Interviewer: The target is a DUF5678 domain-containing protein from Chloroflexota: MVMQLAVNELTVAQLEHVAREKNTTPQRLAEQAIREFLRSEARRTMQREMNTFFQLHARLLEDYSGQYVAIHQGKLVDHDSDQLALYQRVDRRYRNTPVLIKQVLANPEEEYTFRSPTLEGAS

The starting nanobody, numbered sequentially, is: QVKLEESGGGLVQAGGSLRLSCAASGSTFSIFIMGWFRQAPGKEREFVADIVLRADITYYADSVKGRFTIYRDNYKNTVYLQMNSLKPEDTAVYYCNALLSPGSPGYWGQGTQVTVSS

In silico complex, binder last:
Amino acid sequence: MVMQLAVNELTVAQLEHVAREKNTTPQRLAEQAIREFLRSEARRTMQREMNTFFQLHARLLEDYSGQYVAIHQGKLVDHDSDQLALYQRVDRRYRNTPVLIKQVLANPEEEYTFRSPTLEGAS
Amino acid sequence: QVKLEESGGGLVQAGGSLRLSCAASGSTFSIFIMGWFRQAPGKEREFVADIVLRADITYYADSVKGRFTIYRDNYKNTVYLQMNSLKPEDTAVYYCNALLSPGSPGYWGQGTQVTVSS
Repeated sequence: MVMQLAVNELTVAQLEHVAREKNTTPQRLAEQAIREFLRSEARRTMQREMNTFFQLHARLLEDYSGQYVAIHQGKLVDHDSDQLALYQRVDRRYRNTPVLIKQVLANPEEEYTFRSPTLEGAS
Repeated sequence: QVKLEESGGGLVQAGGSLRLSCAASGSTFSIFIMGWFRQAPGKEREFVADIVLRADITYYADSVKGRFTIYRDNYKNTVYLQMNSLKPEDTAVYYCNALLSPGSPGYWGQGTQVTVSS
């Protein structure tokens, strides 16, 4: 279902102006901006769940090393060695609710480890 | 600069499955969100799914929820879209999207065709 939002004339004019400068449409610009805001809010509100993961990490490593865990409202709510299976269960059970999913690795902050490339064109 | 390369598209019968991959290269350290959009002929591009990296928080369009699953590889800058129970209305070009920070224009792949035959 597509929701339609009423936006005042000044905001519409600003969207149209910026969209022209960025060679895009006002709708695409607004959708991206709203998506970015909502994702940023979800990441910010997940701070508690990340802290829970860090606090539980030693125990999680003992019981679920290498597995994926789901944390919601300060508690471990599910786990699985099959990443896809866990994502699918969490998606069914926690509709429209952010749930933290992390793999239990020796380094609790281990993620992408790539460094940013050196800036090209330094000639 | 970030470059995105999609793969995994193709022709599949209704009810079948496909897995799309999007590999990111370049200045990937700060990628914030990766996800998928699709565009069918004569329609506007629509959101399919995305994942907020580091916390792996996922979001889905209602039309694909329960059938599609987005997830990432811990050791690669790669995001997957597992598409199950495919329907003819899922036929579209699927585009990978990456956002590095709020307010940035984002990066897009060239798209991969998914065709679901009845």

Designer: All structures and outcomes here come from computation, not from experiment.

Interviewer: What does L99→F do in the nanobody's CDR3?

Designer: It gives a poorer predicted binder. L99 rests against target E36, and with phenylalanine the complex cannot be placed reliably. The ring may be too bulky there.

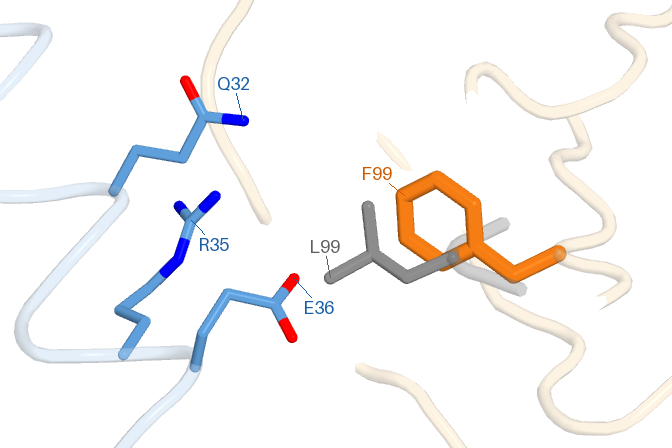
L99→F near target Q32, R35 and E36, with the old side chain gray, the new one orange and target residues blue. Here and below, any dashes link polar atoms that lie close in one sampled model; a bond that most other predictions lack is treated as absent in the text.

Interviewer: And S101→G, in the same loop?

Designer: That is a better predicted binder and becomes the current lead. Serine only grazes target E36, and glycine makes no consistent contact, while binder L53 gains packing against target F114. Extra loop flexibility might help, but the contacts don't establish that.

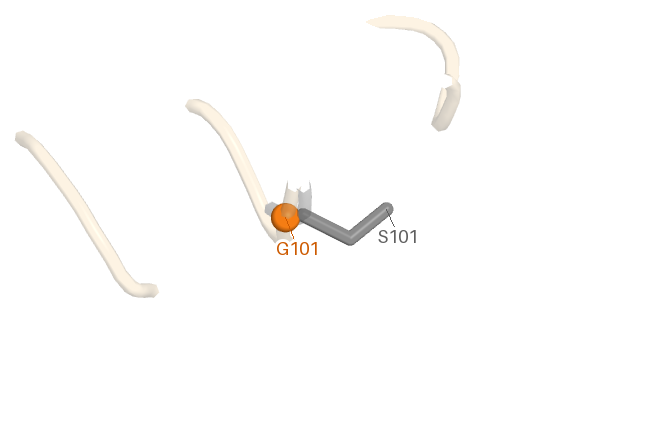
S101→G, with no target residue close enough to draw.

Interviewer: What about F32→V in CDR1 with L99→G?

Designer: The pair makes a poorer predicted binder. In the lead, F32 lies against target R39, S40 and R43, and L99 against E36. Shrinking both probably sacrifices packing, but no dependable binding mode emerges, and neither mutation can be singled out.

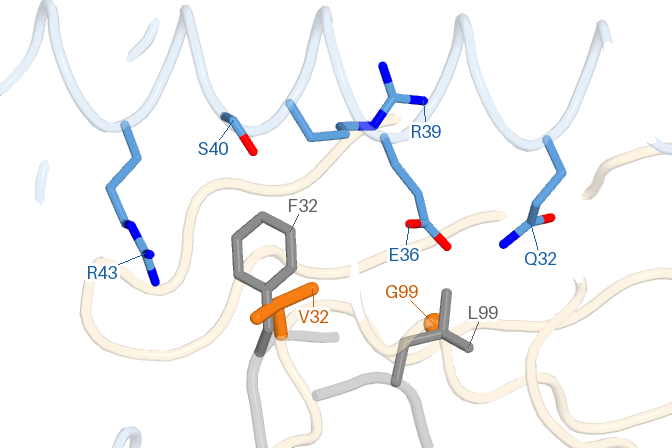
F32→V and L99→G beside target Q32, E36, R39, S40 and R43.

Interviewer: Suppose A55→S in CDR2 comes with P102→A in CDR3?

Designer: This design is also a poorer predicted binder, and its placement is uncertain. A55 had touched target M46, while P102 hardly reached E36. A hydroxyl beside methionine or a looser loop could be responsible.

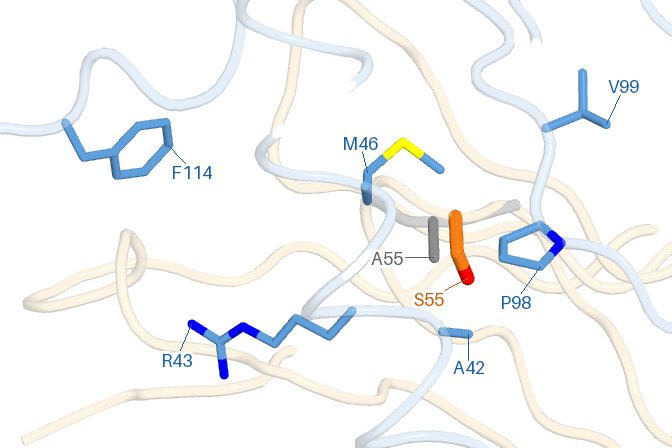
A55→S near target A42, R43 and M46.

Interviewer: How does A55→E fare alone?

Designer: It yields a better predicted binder, now the current lead. Glutamate keeps the contact with target M46, lies along R43 and forms a salt bridge with it. That charge pairing plausibly outweighs the losses: binder I57's packing on target P98, and hydrogen bonds from binder T58 and N74 to target D91 and Q103.

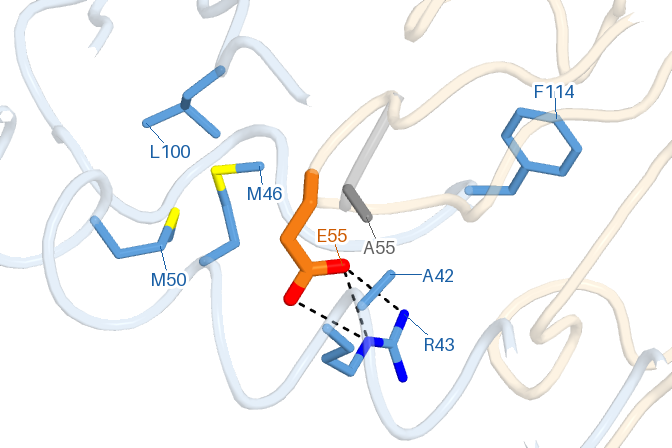
A55→E among target R43, M46, M50 and L100.

Interviewer: What happens with D50→Y and Y59→T, both in CDR2?

Designer: The result is a far poorer predicted binder, with no trustworthy arrangement of the chains. In the lead, D50 forms salt bridges with target R35 and R39, and Y59 packs against R39. The pair removes both a negative charge and a supporting ring from that arginine patch.

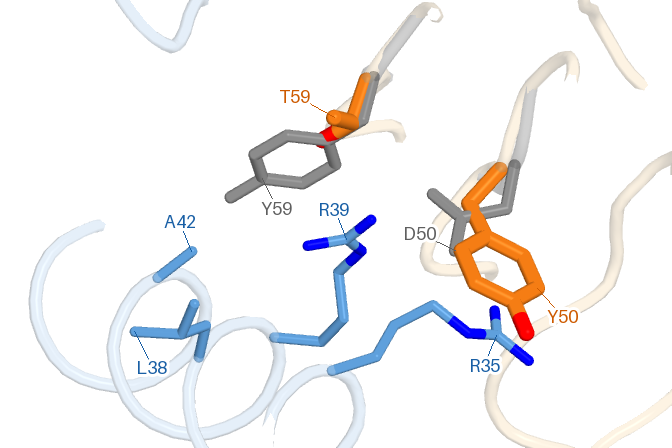
D50→Y and Y59→T, laid onto the earlier design's pose, near target R35, R39 and A42.

Interviewer: And F29→T in CDR1 with D50→W?

Designer: Again a much poorer predicted binder, with no clear way to dock. F29 only brushes target T113 and F114, so I suspect position 50, where tryptophan adds bulk and cannot balance the arginines' charge.

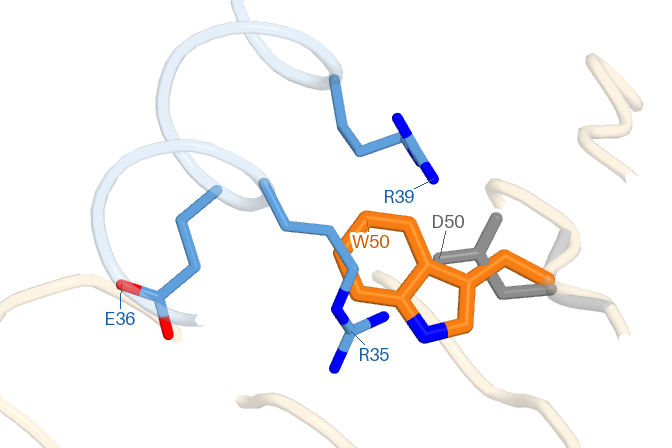
D50→W, laid onto the earlier design's pose, near target R35, E36 and R39.

Interviewer: What does F29→S do by itself?

Designer: Predicted binding is about the same, so the lead stays. The faint contact with target T113 and F114 fades at little cost, suggesting the ring contributes little.

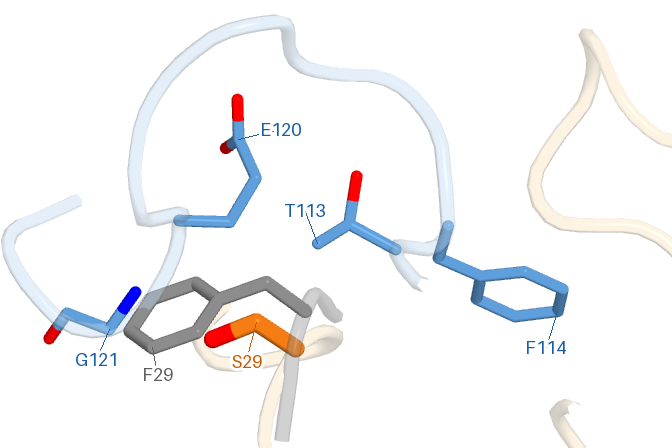
F29→S near target T113 and F114.

Interviewer: How about D56→L in CDR2?

Designer: It is a poorer predicted binder. Aspartate hydrogen-bonds to target Y87, whereas leucine packs against I101 instead, and binder L53 loses its backbone hydrogen bond to target R43. The hydrophobic contact apparently doesn't repay the polar ones.

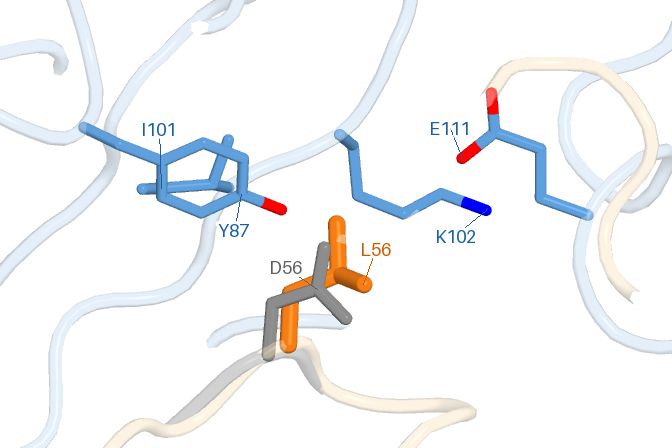
D56→L beside target Y87 and I101.

Interviewer: What comes of F29→M with D50→N?

Designer: A far poorer predicted binder, whose position on the target is unresolved. Asparagine is close to aspartate in size but cannot form salt bridges with target R35 and R39. Since peripheral position 29 tolerates serine, the missing charge is the likelier cause.

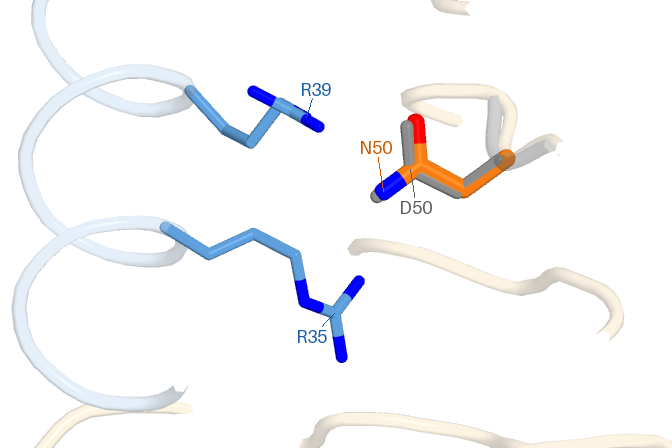
D50→N, laid onto the earlier design's pose, facing target R35 and R39.

Interviewer: And L53→Y with D56→I, both in CDR2?

Designer: Together they make a poorer predicted binder. L53 had a backbone hydrogen bond to target R43 and packed against F114, but tyrosine holds no lasting contact. Isoleucine merely skims target Y87, losing that hydrogen bond. Binder I57 regains target P98, seemingly too little to compensate.

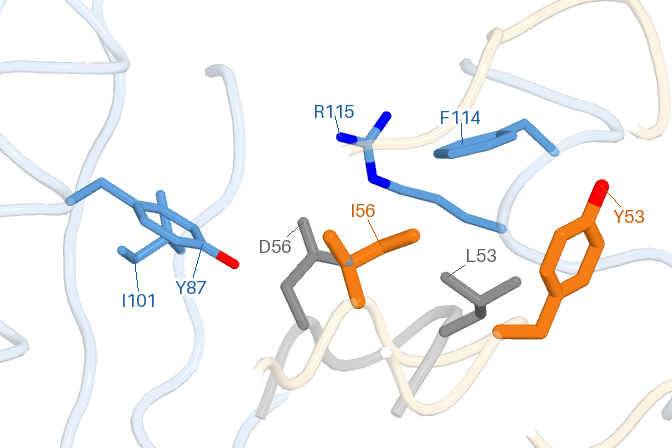
L53→Y and D56→I near target Y87, I101, F114 and R115.

Interviewer: What about Y59→L alone?

Designer: That leaves a far poorer predicted binder, without a reliable docked structure. Tyrosine's flat ring can support the side chain of target R39, and leucine, though hydrophobic, probably cannot supply that surface.

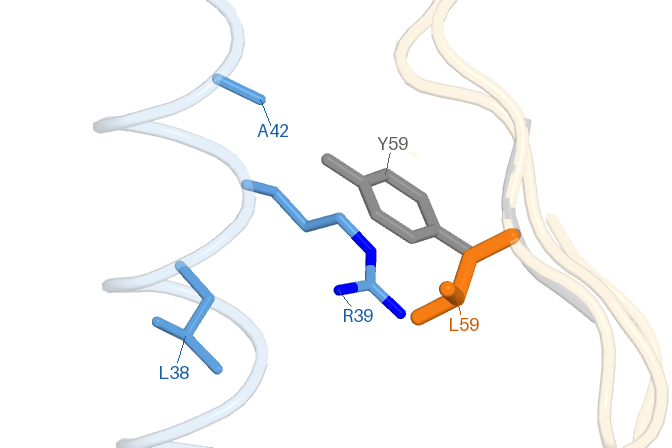
Y59→L, laid onto the earlier design's pose, near target L38, R39 and A42.

Interviewer: And F29→Q?

Designer: There is essentially no change in predicted binding, and the lead stands. Glutamine touches target T113 and F114 as lightly as phenylalanine does. Binder N77 picks up contact with target R115, to no evident benefit.

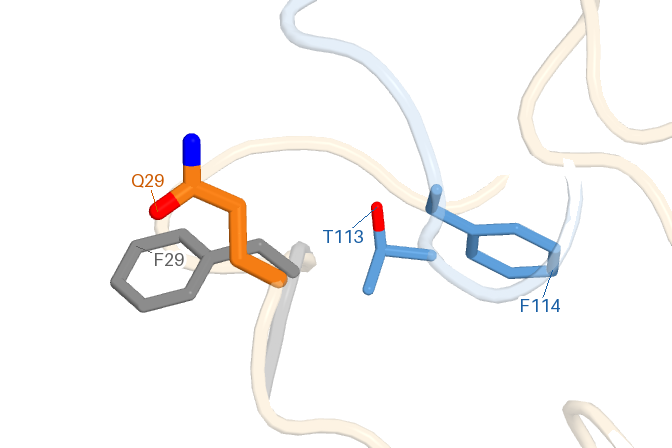
F29→Q next to target T113 and F114.

Interviewer: What happens when I33→V in CDR1 joins D56→G?

Designer: We get a far better predicted binder, which becomes the current lead. Valine keeps isoleucine's packing against target R39, and glycine hydrogen-bonds to target Y87 through its backbone. Binder R54 gains packing on target M50 and a salt bridge with E109, while binder E55 gains a backbone-to-backbone hydrogen bond with target I101. Binder L53's bond to target R43 disappears. Glycine may let CDR2 settle closer, where leucine and isoleucine would not, but the two mutations' shares can't be separated.

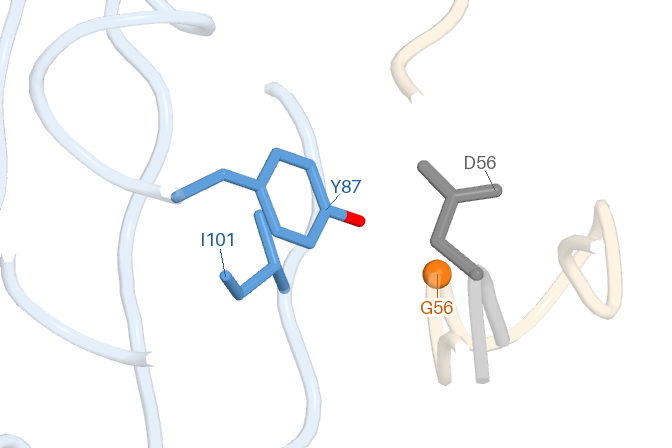
D56→G beside target Y87 and I101.

Interviewer: How does E55→D fare?

Designer: It is a far poorer predicted binder. Glutamate packs against target R43, M50 and L100, forms a salt bridge with R43 and bonds to I101's backbone. Aspartate, one carbon shorter, only packs against M46. Binder F32, D50 and R54 also lose packing, though A24 gains some. Reach appears to matter as well as charge.

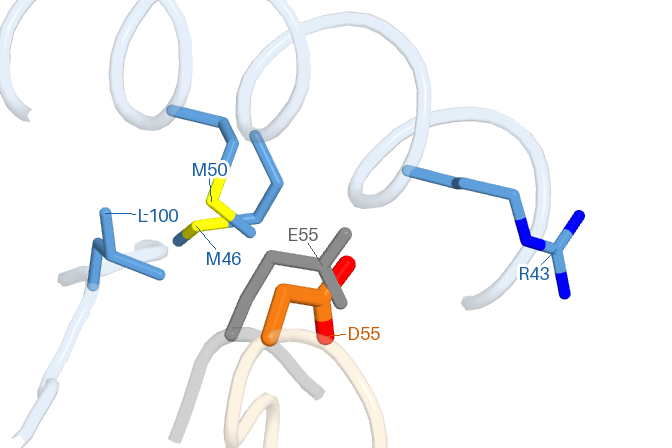
E55→D among target R43, M46, M50 and L100.

Interviewer: And Y59→L combined with L99→F?

Designer: This makes a much poorer predicted binder. Y59 packs against target R39 and A42, while leucine meets R35 instead. L99 spans target Q32, R35 and E36, but phenylalanine keeps only E36. Binder F32 loses target R39 and S40, and binder N97 its hydrogen bond to target R35, despite new bonds elsewhere to target Y112. Each mutation was also unfavorable alone in an earlier design.

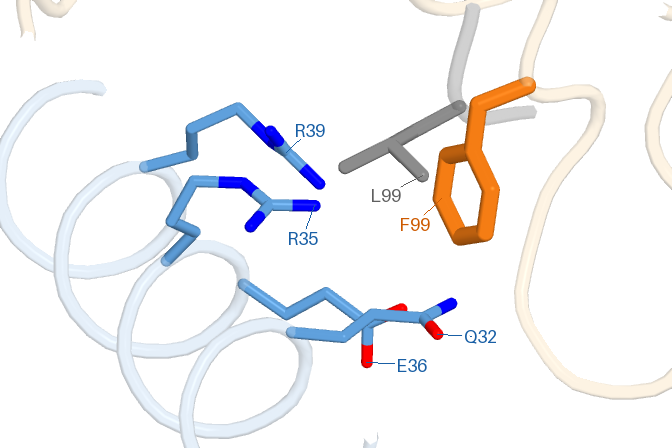
L99→F near target Q32, R35, E36 and R39.

Interviewer: Which design is best overall?

Designer: The one carrying I33→V, A55→E, D56→G and S101→G. It is a far better predicted binder than the start, with a confidently modelled interface: QVKLEESGGGLVQAGGSLRLSCAASGSTFSIFVMGWFRQAPGKEREFVADIVLREGITYYADSVKGRFTIYRDNYKNTVYLQMNSLKPEDTAVYYCNALLGPGSPGYWGQGTQVTVSS

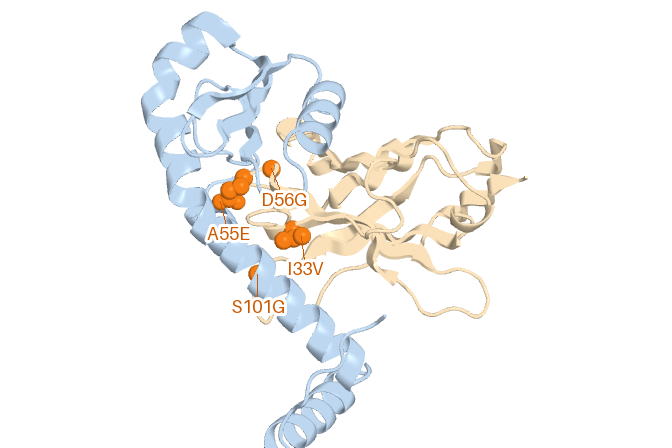
The whole final complex, with the target pale blue, the binder pale orange and side chains that differ from the start as orange spheres.

Interviewer: So what does this target want from a binder?

Designer: The predictions favor acidic residues facing its helical arginines: binder D50 for target R35 and R39, and the longer E55 for R43. Around them they favor the aromatic binder residues Y59 and probably F32, with leucine at 99. Glycine suits 101 and, alongside valine at 33, position 56, where CDR2 meets target Y87 and I101. Binder framework residues T69 and Y71 also pack against target L84 and Y87, though no mutation tests them, and binder position 29 seems permissive.

They disfavor removing the charge at 50, shortening the acid at 55, losing the ring at 59, placing branched hydrophobic residues at 56 or adding a ring at 99.